# Recognizing a strand edge: a nanobody against a DUF3006 protein

An exposed β-strand offers backbone hydrogen bonds to almost any partner, so a binder must also fit the side chains around it to be selective. On this target, a DUF3006 domain-containing protein from Paenibacillus, those side chains mix hydrophobic, polar and charged groups. Nothing here is measured in a laboratory: structures and outcomes alike are computed predictions.

Target: MIRGVIELFECDIATIKVDDHTIEYPKHLLPIDAQVGDIVLIEGNKITLDKEATDAYKREADEAGRTEV

Starting nanobody: QVQLQESGGGLVQTGGSLRLSCKASGRTFEDYTMAWSRQAPGKQREFVASILARIPIKYYSGSVKGRFTVSRDNAKETVYLQMNDLKPEDSAVYYCAAQESDYLTPDTGTYKYWGRGTQVTVSS

The two are predicted to dock like this:
Amino acid sequence: MIRGVIELFECDIATIKVDDHTIEYPKHLLPIDAQVGDIVLIEGNKITLDKEATDAYKREADEAGRTEV
Amino acid sequence: QVQLQESGGGLVQTGGSLRLSCKASGRTFEDYTMAWSRQAPGKQREFVASILARIPIKYYSGSVKGRFTVSRDNAKETVYLQMNDLKPEDSAVYYCAAQESDYLTPDTGTYKYWGRGTQVTVSS
């Protein structure tokens, strides 16, 4: 199981970075709510959103702006 | 069983382009994930690019991203590697490979069928 990050959408191509490698994946095969910056899990040829990891990453990035929590 | 034959290699100047072809002979080409790897003298073989069976998912090493494009033509049973903006470090023997699984991996150990290779030499 491999983890990647969606870097870019161009037409029907999602560019996903995995370490120093790149996957070009048909955008229409991703969940409709996929966004640039989402963390994804790659298993075989199937890519799914890792909402838990994406939320955790956003939490860490927002720590300064979320000091009230 | 499938047999693979690469072609299109040669000598090219830095900044130039080449297109490699890999002709497959065998059954059900469209069910095979195809890959390119390369090996320069004194170096380990490295993954270059792959294109999955049936779904046009492409996987590129970071060393070639933006310069190389993998594609396939199932009617001609051929996979291609378009190489642009070539650099001397791209000089190598380029190998075509095939596997029946559609697993996305840079690990070439899963590929069962291999071609004999085509030499690409990029002069400075």

Numbering is sequential along each chain, and residues belong to the binder unless marked as the target's. At the start, K58, Y60 and G62 pair backbone to backbone with target E24, T22 and D20, while L104 in CDR3 does so with target G44. Each round edits the best design so far, called the incumbent.

## Round 1: P56L and I57L

In CDR2, P56 grazes target E24 and P26, and I57 rests against target Y25. With leucine at both positions, predicted binding is far weaker. No reliable bound arrangement emerges, so contacts cannot explain the loss.

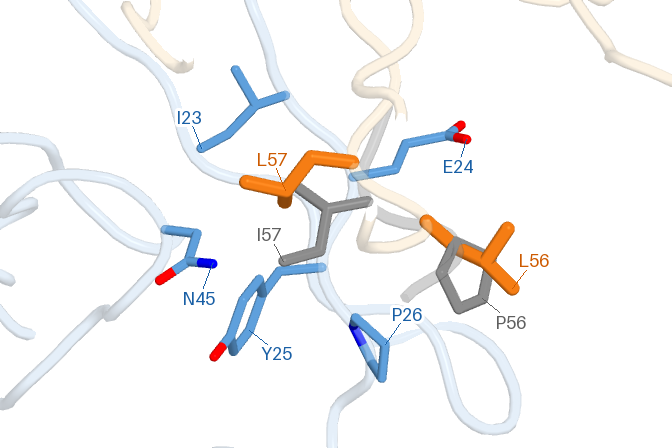
P56L and I57L near target E24, Y25 and P26, with old side chains gray, new ones orange and target residues blue. Throughout, dashed lines are the polar contacts of just the one model drawn; the discussion ignores those that don't recur across predictions.

## Round 2: I57T and Y103R

I57 contacts target Y25, and Y103 in CDR3 lies over target G44. The pair is predicted to be deleterious. T57 still meets the tyrosine, while R103 only brushes target G44 and N45. Threonine offers the ring less nonpolar surface, a possible cost that cannot be separated from the arginine's effect.

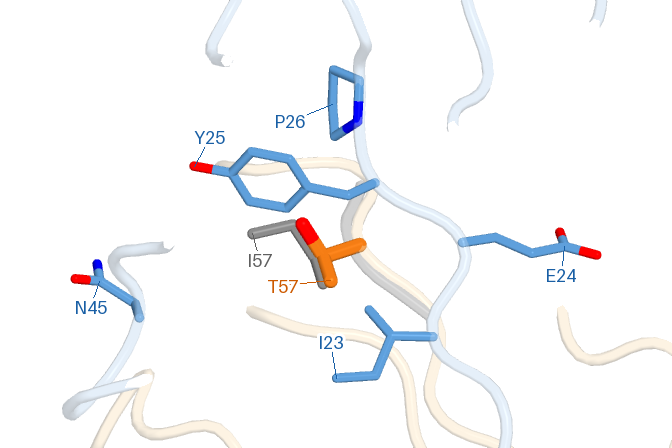
I57T beside target Y25.

## Round 3: I55H and I57T

I55 in CDR2 lightly touches target P26, L29 and N45, near where I57 meets target Y25. The variant is a much poorer predicted binder. It has no dependable placement on the target, perhaps because both edits make a hydrophobic loop more polar.

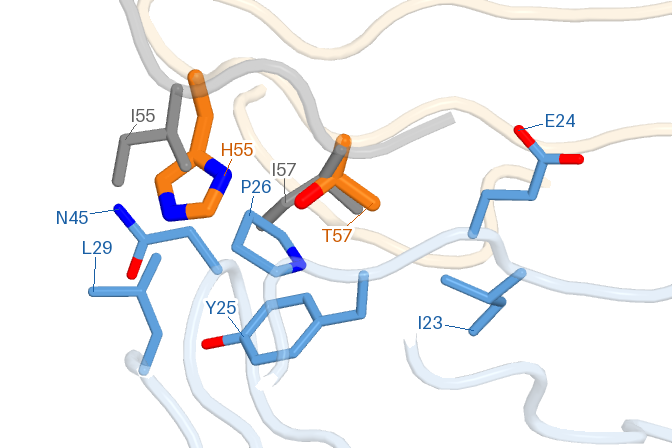
I55H and I57T near target Y25, P26 and L29.

## Round 4: L52T and P56G

L52 in CDR2 leans on target N45, and P56 skims target E24 and P26. The change is predicted to be neutral and is not kept. Neither new residue holds a steady contact, but I55 settles against target L29, which may compensate.

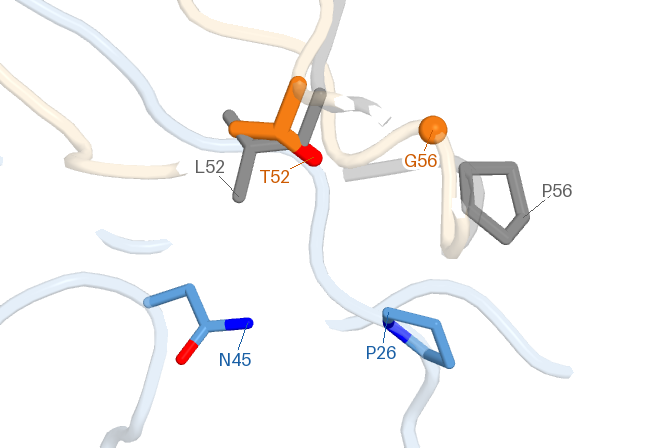
L52T and P56G with target P26 and N45.

## Round 5: D102S and P106Q

In CDR3, D102 hydrogen-bonds to target N45, and P106 sits against target H21. Predicted binding is weaker. Q106 gains a hydrogen bond to the histidine, but S102 hardly reaches the asparagine, and L104 leaves target I42. These losses plausibly outweigh the new bond.

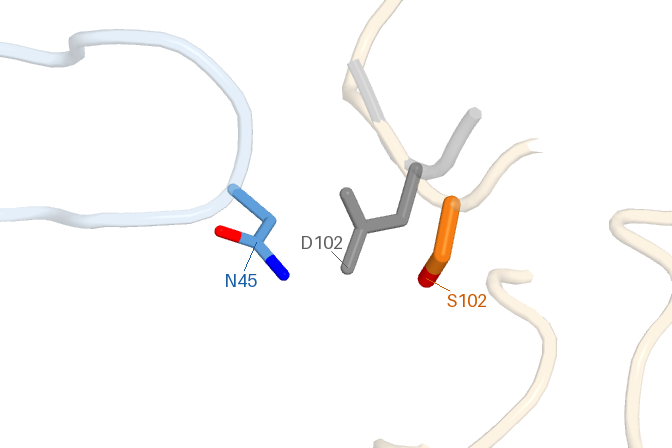
D102S beside target N45.

## Round 6: L52Q and Y59F

L52 touches target N45, while Y59 in CDR2 spans target H21, T22 and I23. Together the edits are predicted to be deleterious. Q52 keeps its contact, but F59 loses target T22, and the backbone bond between L104 and target G44 disappears. Either the missing hydroxyl or the added amide could be responsible.

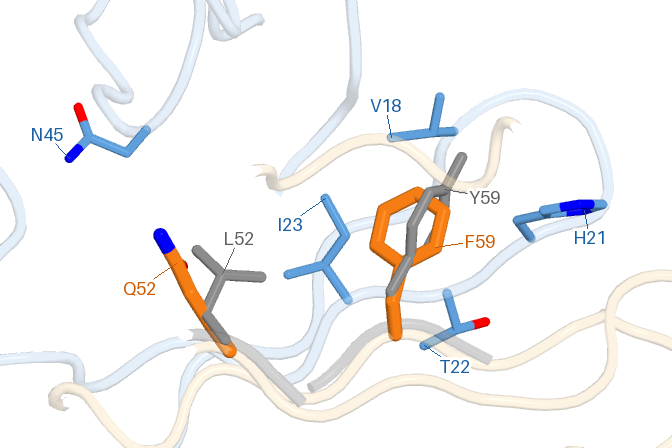
L52Q and Y59F with target H21, T22, I23 and N45.

## Round 7: Y103E and P106D

Y103 covers target G44, and P106 abuts target H21. This variant is a better predicted binder and becomes the incumbent. D106 keeps the histidine contact and adds a hydrogen bond, E103 only grazes target G44, and I55 meets target P26. A carboxylate is a natural acceptor for a histidine NH, which may explain the gain, although neither edit is tested alone.

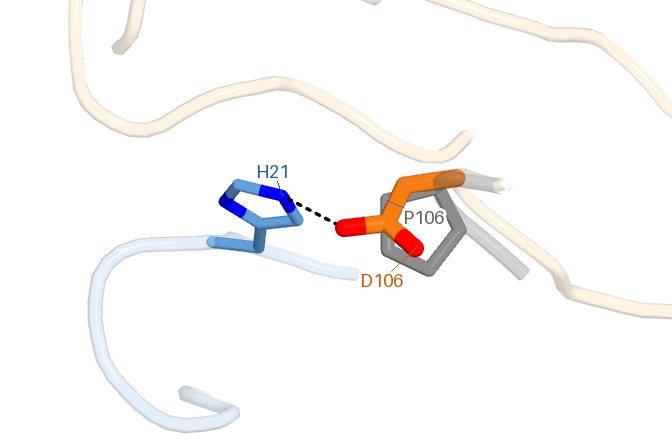
P106D beside target H21.

## Round 8: K58F and Y59S

K58 pairs with the backbone of target E24, and Y59 lies along target H21, T22 and I23. Predicted binding is weaker than the incumbent's. F58 preserves the pairing, S59 bonds to the backbone of target T22, and K65 gains a salt bridge with target E24. These additions apparently cannot replace the tyrosine's packing and the lost contacts of I55 and P56 with target P26.

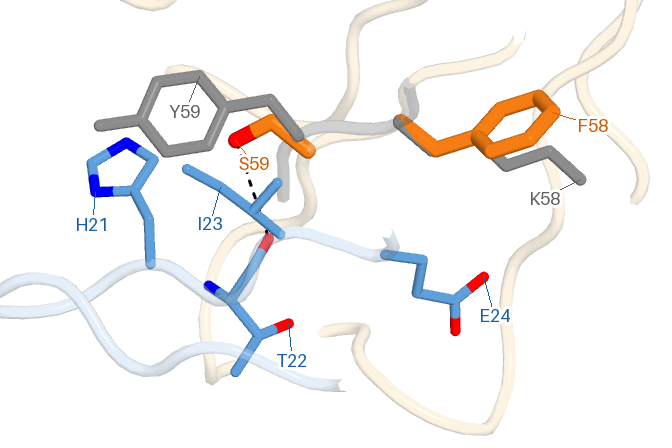
K58F and Y59S along target H21 to E24.

## Round 9: T108L

T108 in CDR3 has no lasting contact with the target. The edit is predicted to be neutral and is dropped. Leucine finds no partner either, so the position probably lies outside the interface.

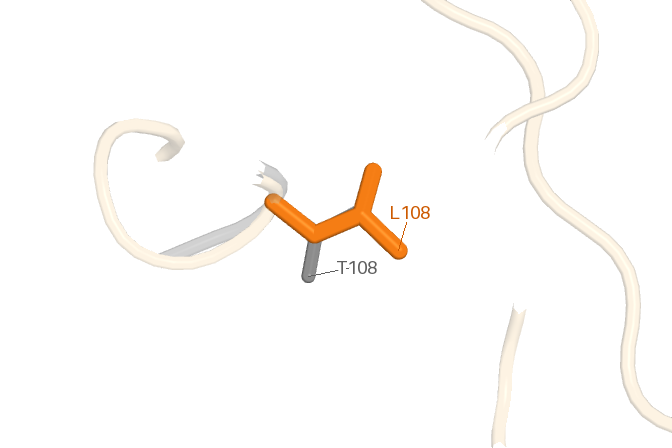
T108L, with no target residue close enough to show.

## Round 10: I57T and Y59G

In the incumbent, I57 touches target Y25 and N45, and Y59 covers target H21 to I23. The pair is predicted to be strongly deleterious. T57 retains only target Y25, and G59 scarcely reaches target T22 and I23. Glycine removes the ring and loosens the backbone, both likely costs in a paired strand, though threonine may contribute.

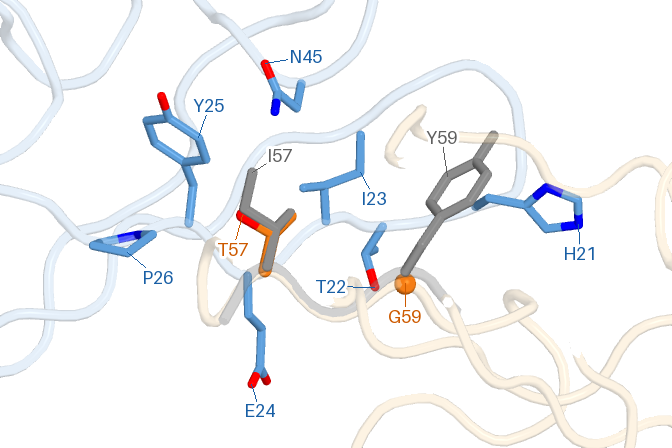
I57T and Y59G along target H21 to P26.

## Round 11: L52I

L52 rests on target N45. With its isomer in place, predicted binding is stronger, and the edit is carried forward. I52 touches the asparagine only lightly and I55 leaves target P26, but D102 gains a hydrogen bond to target N45 involving the backbone. Moving the branch point may give that polar pairing room to form.

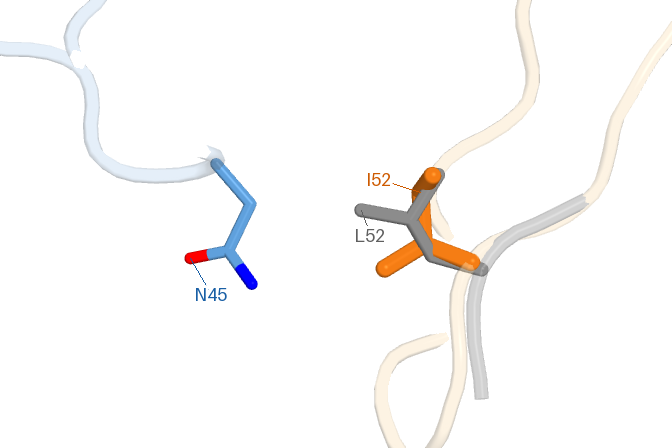
L52I beside target N45.

## Round 12: I55V

I55 now just brushes target L29 and N45. Shortening it is predicted to be neutral, so isoleucine stays. V55 grazes only the asparagine, suggesting that the extra carbon contributes little here.

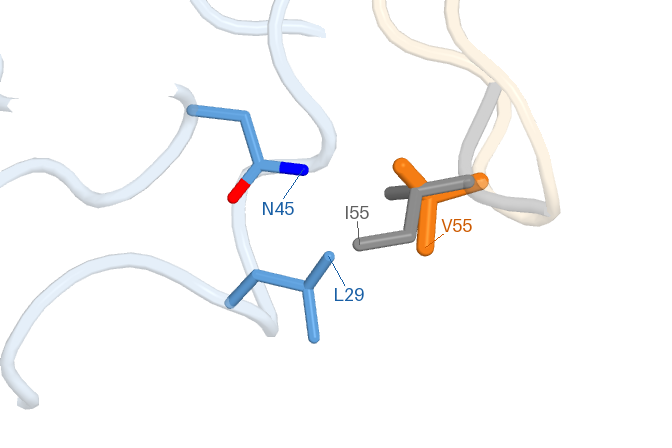
I55V near target L29 and N45.

## Round 13: P56V and E103L

In this incumbent, P56 lies against target P26, and E103 against target G44. The result is a poorer predicted binder. Both replacements make only glancing contacts. Looser packing, the loss of proline's rigidity or the removal of a charge could each be the cause.

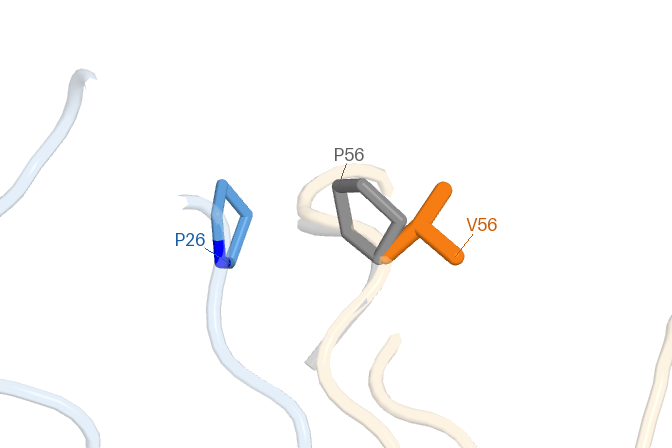
P56V beside target P26.

## Round 14: T28S and A53I

Neither T28 in CDR1 nor A53 in CDR2 steadily touches the target. The pair is predicted to be beneficial and joins the incumbent. The new residues make no steady contact either, yet G62 gains a backbone hydrogen bond to target H21, L104 reaches target I23, and I55 replaces P56 against target P26. The effect seems indirect, perhaps a shift of the loops, and cannot be assigned to either edit.

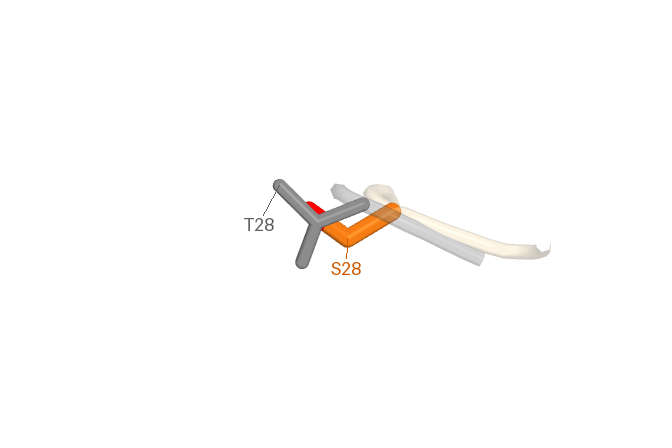
T28S, with no target residue near enough to draw.

## Round 15: I57V and Y59G

I57 meets target Y25, and Y59 stretches across target H21 to I23. Predicted binding is far weaker. V57 keeps its partner, but G59 makes only faint contact, and the bonds from G62 to target H21 and from L104 to target G44 vanish. The resemblance to round 10 points to the missing ring, although both rounds also alter I57.

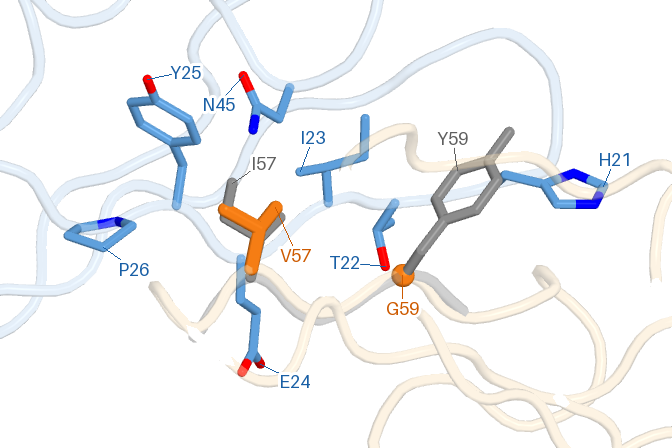
I57V and Y59G along target H21 to P26.

## Round 16: I55W and L104Y

I55 contacts target P26, while L104 fits against target I23 and N45 and bonds to the backbone of target G44. Enlarging both gives a much poorer predicted binder. W55 moves to target L29, and Y104 trades the leucine's contacts for target I2. Y59 also loses target H21 and T22, suggesting that the added bulk displaces the binder.

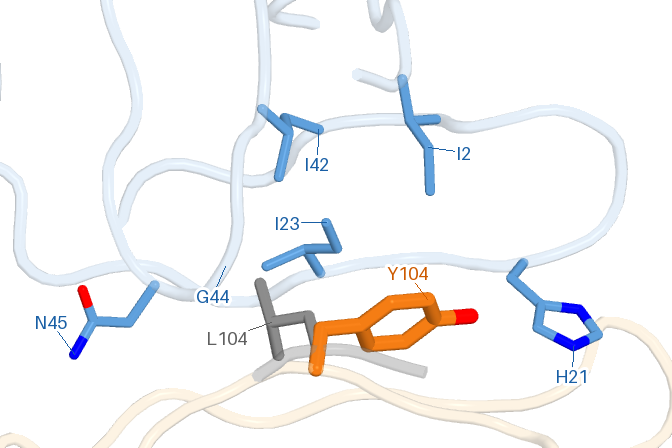
L104Y among target I2, I23, G44 and N45.

## Round 17: D102F and L104F

D102 hydrogen-bonds to target N45, and L104 combines packing on target I23 and N45 with a backbone bond to target G44. The edits are predicted to be deleterious. F102 rests on the asparagine and F104 touches target I23, I42, G44 and N45, but the hydrogen bonds at both positions are gone. Broader packing appears to be a poor exchange for them.

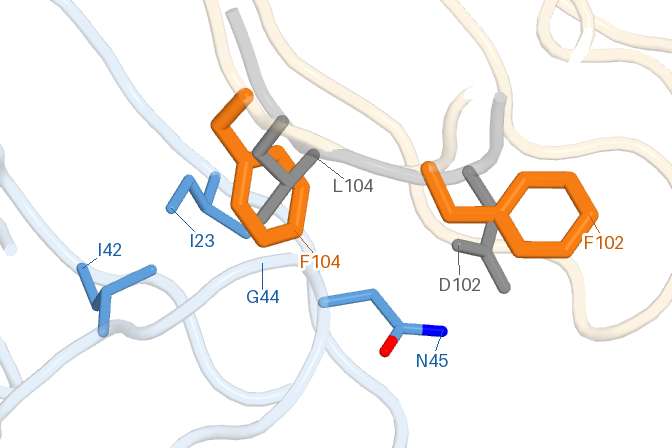
D102F and L104F with target I23, I42, G44 and N45.

## What this target wants

The best design comes from round 14. It carries T28S, L52I, A53I, Y103E and P106D, has a confidently modelled interface, and is a far better predicted binder than the start.

Final sequence: QVQLQESGGGLVQTGGSLRLSCKASGRSFEDYTMAWSRQAPGKQREFVASIIIRIPIKYYSGSVKGRFTVSRDNAKETVYLQMNDLKPEDSAVYYCAAQESDELTDDTGTYKYWGRGTQVTVSS

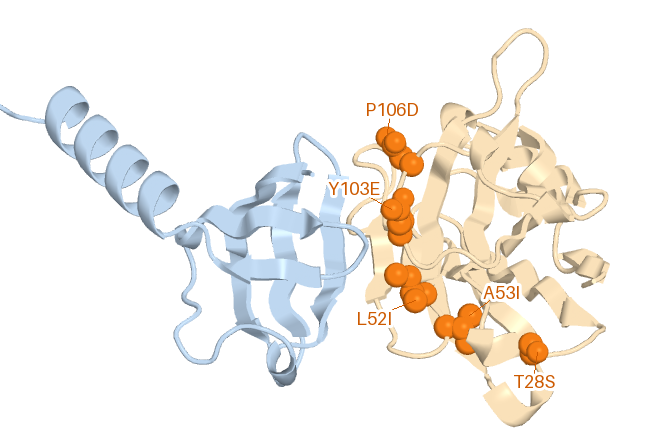
The final complex, with the target pale blue, the binder pale orange and side chains changed from the start as orange spheres.

The predictions favor backbone pairing from K58, Y60 and G62 to the target's strand edge, backed by isoleucine at 57 against target Y25 and tyrosine at 59 across target H21 to I23. In CDR3 they favor aspartate at 102 for target N45, leucine at 104 with its backbone bonded to target G44, and aspartate at 106 for target H21, together with glutamate at 103. Isoleucine at 52 and the S28 and I53 pair appear to help indirectly.

The predictions tolerate valine at 55 and leucine at 108. They disfavor variants that replace I57 or Y59, remove the carboxylate at 102, or put an aromatic ring at 104. These warnings all come from paired edits, so each position's share remains uncertain.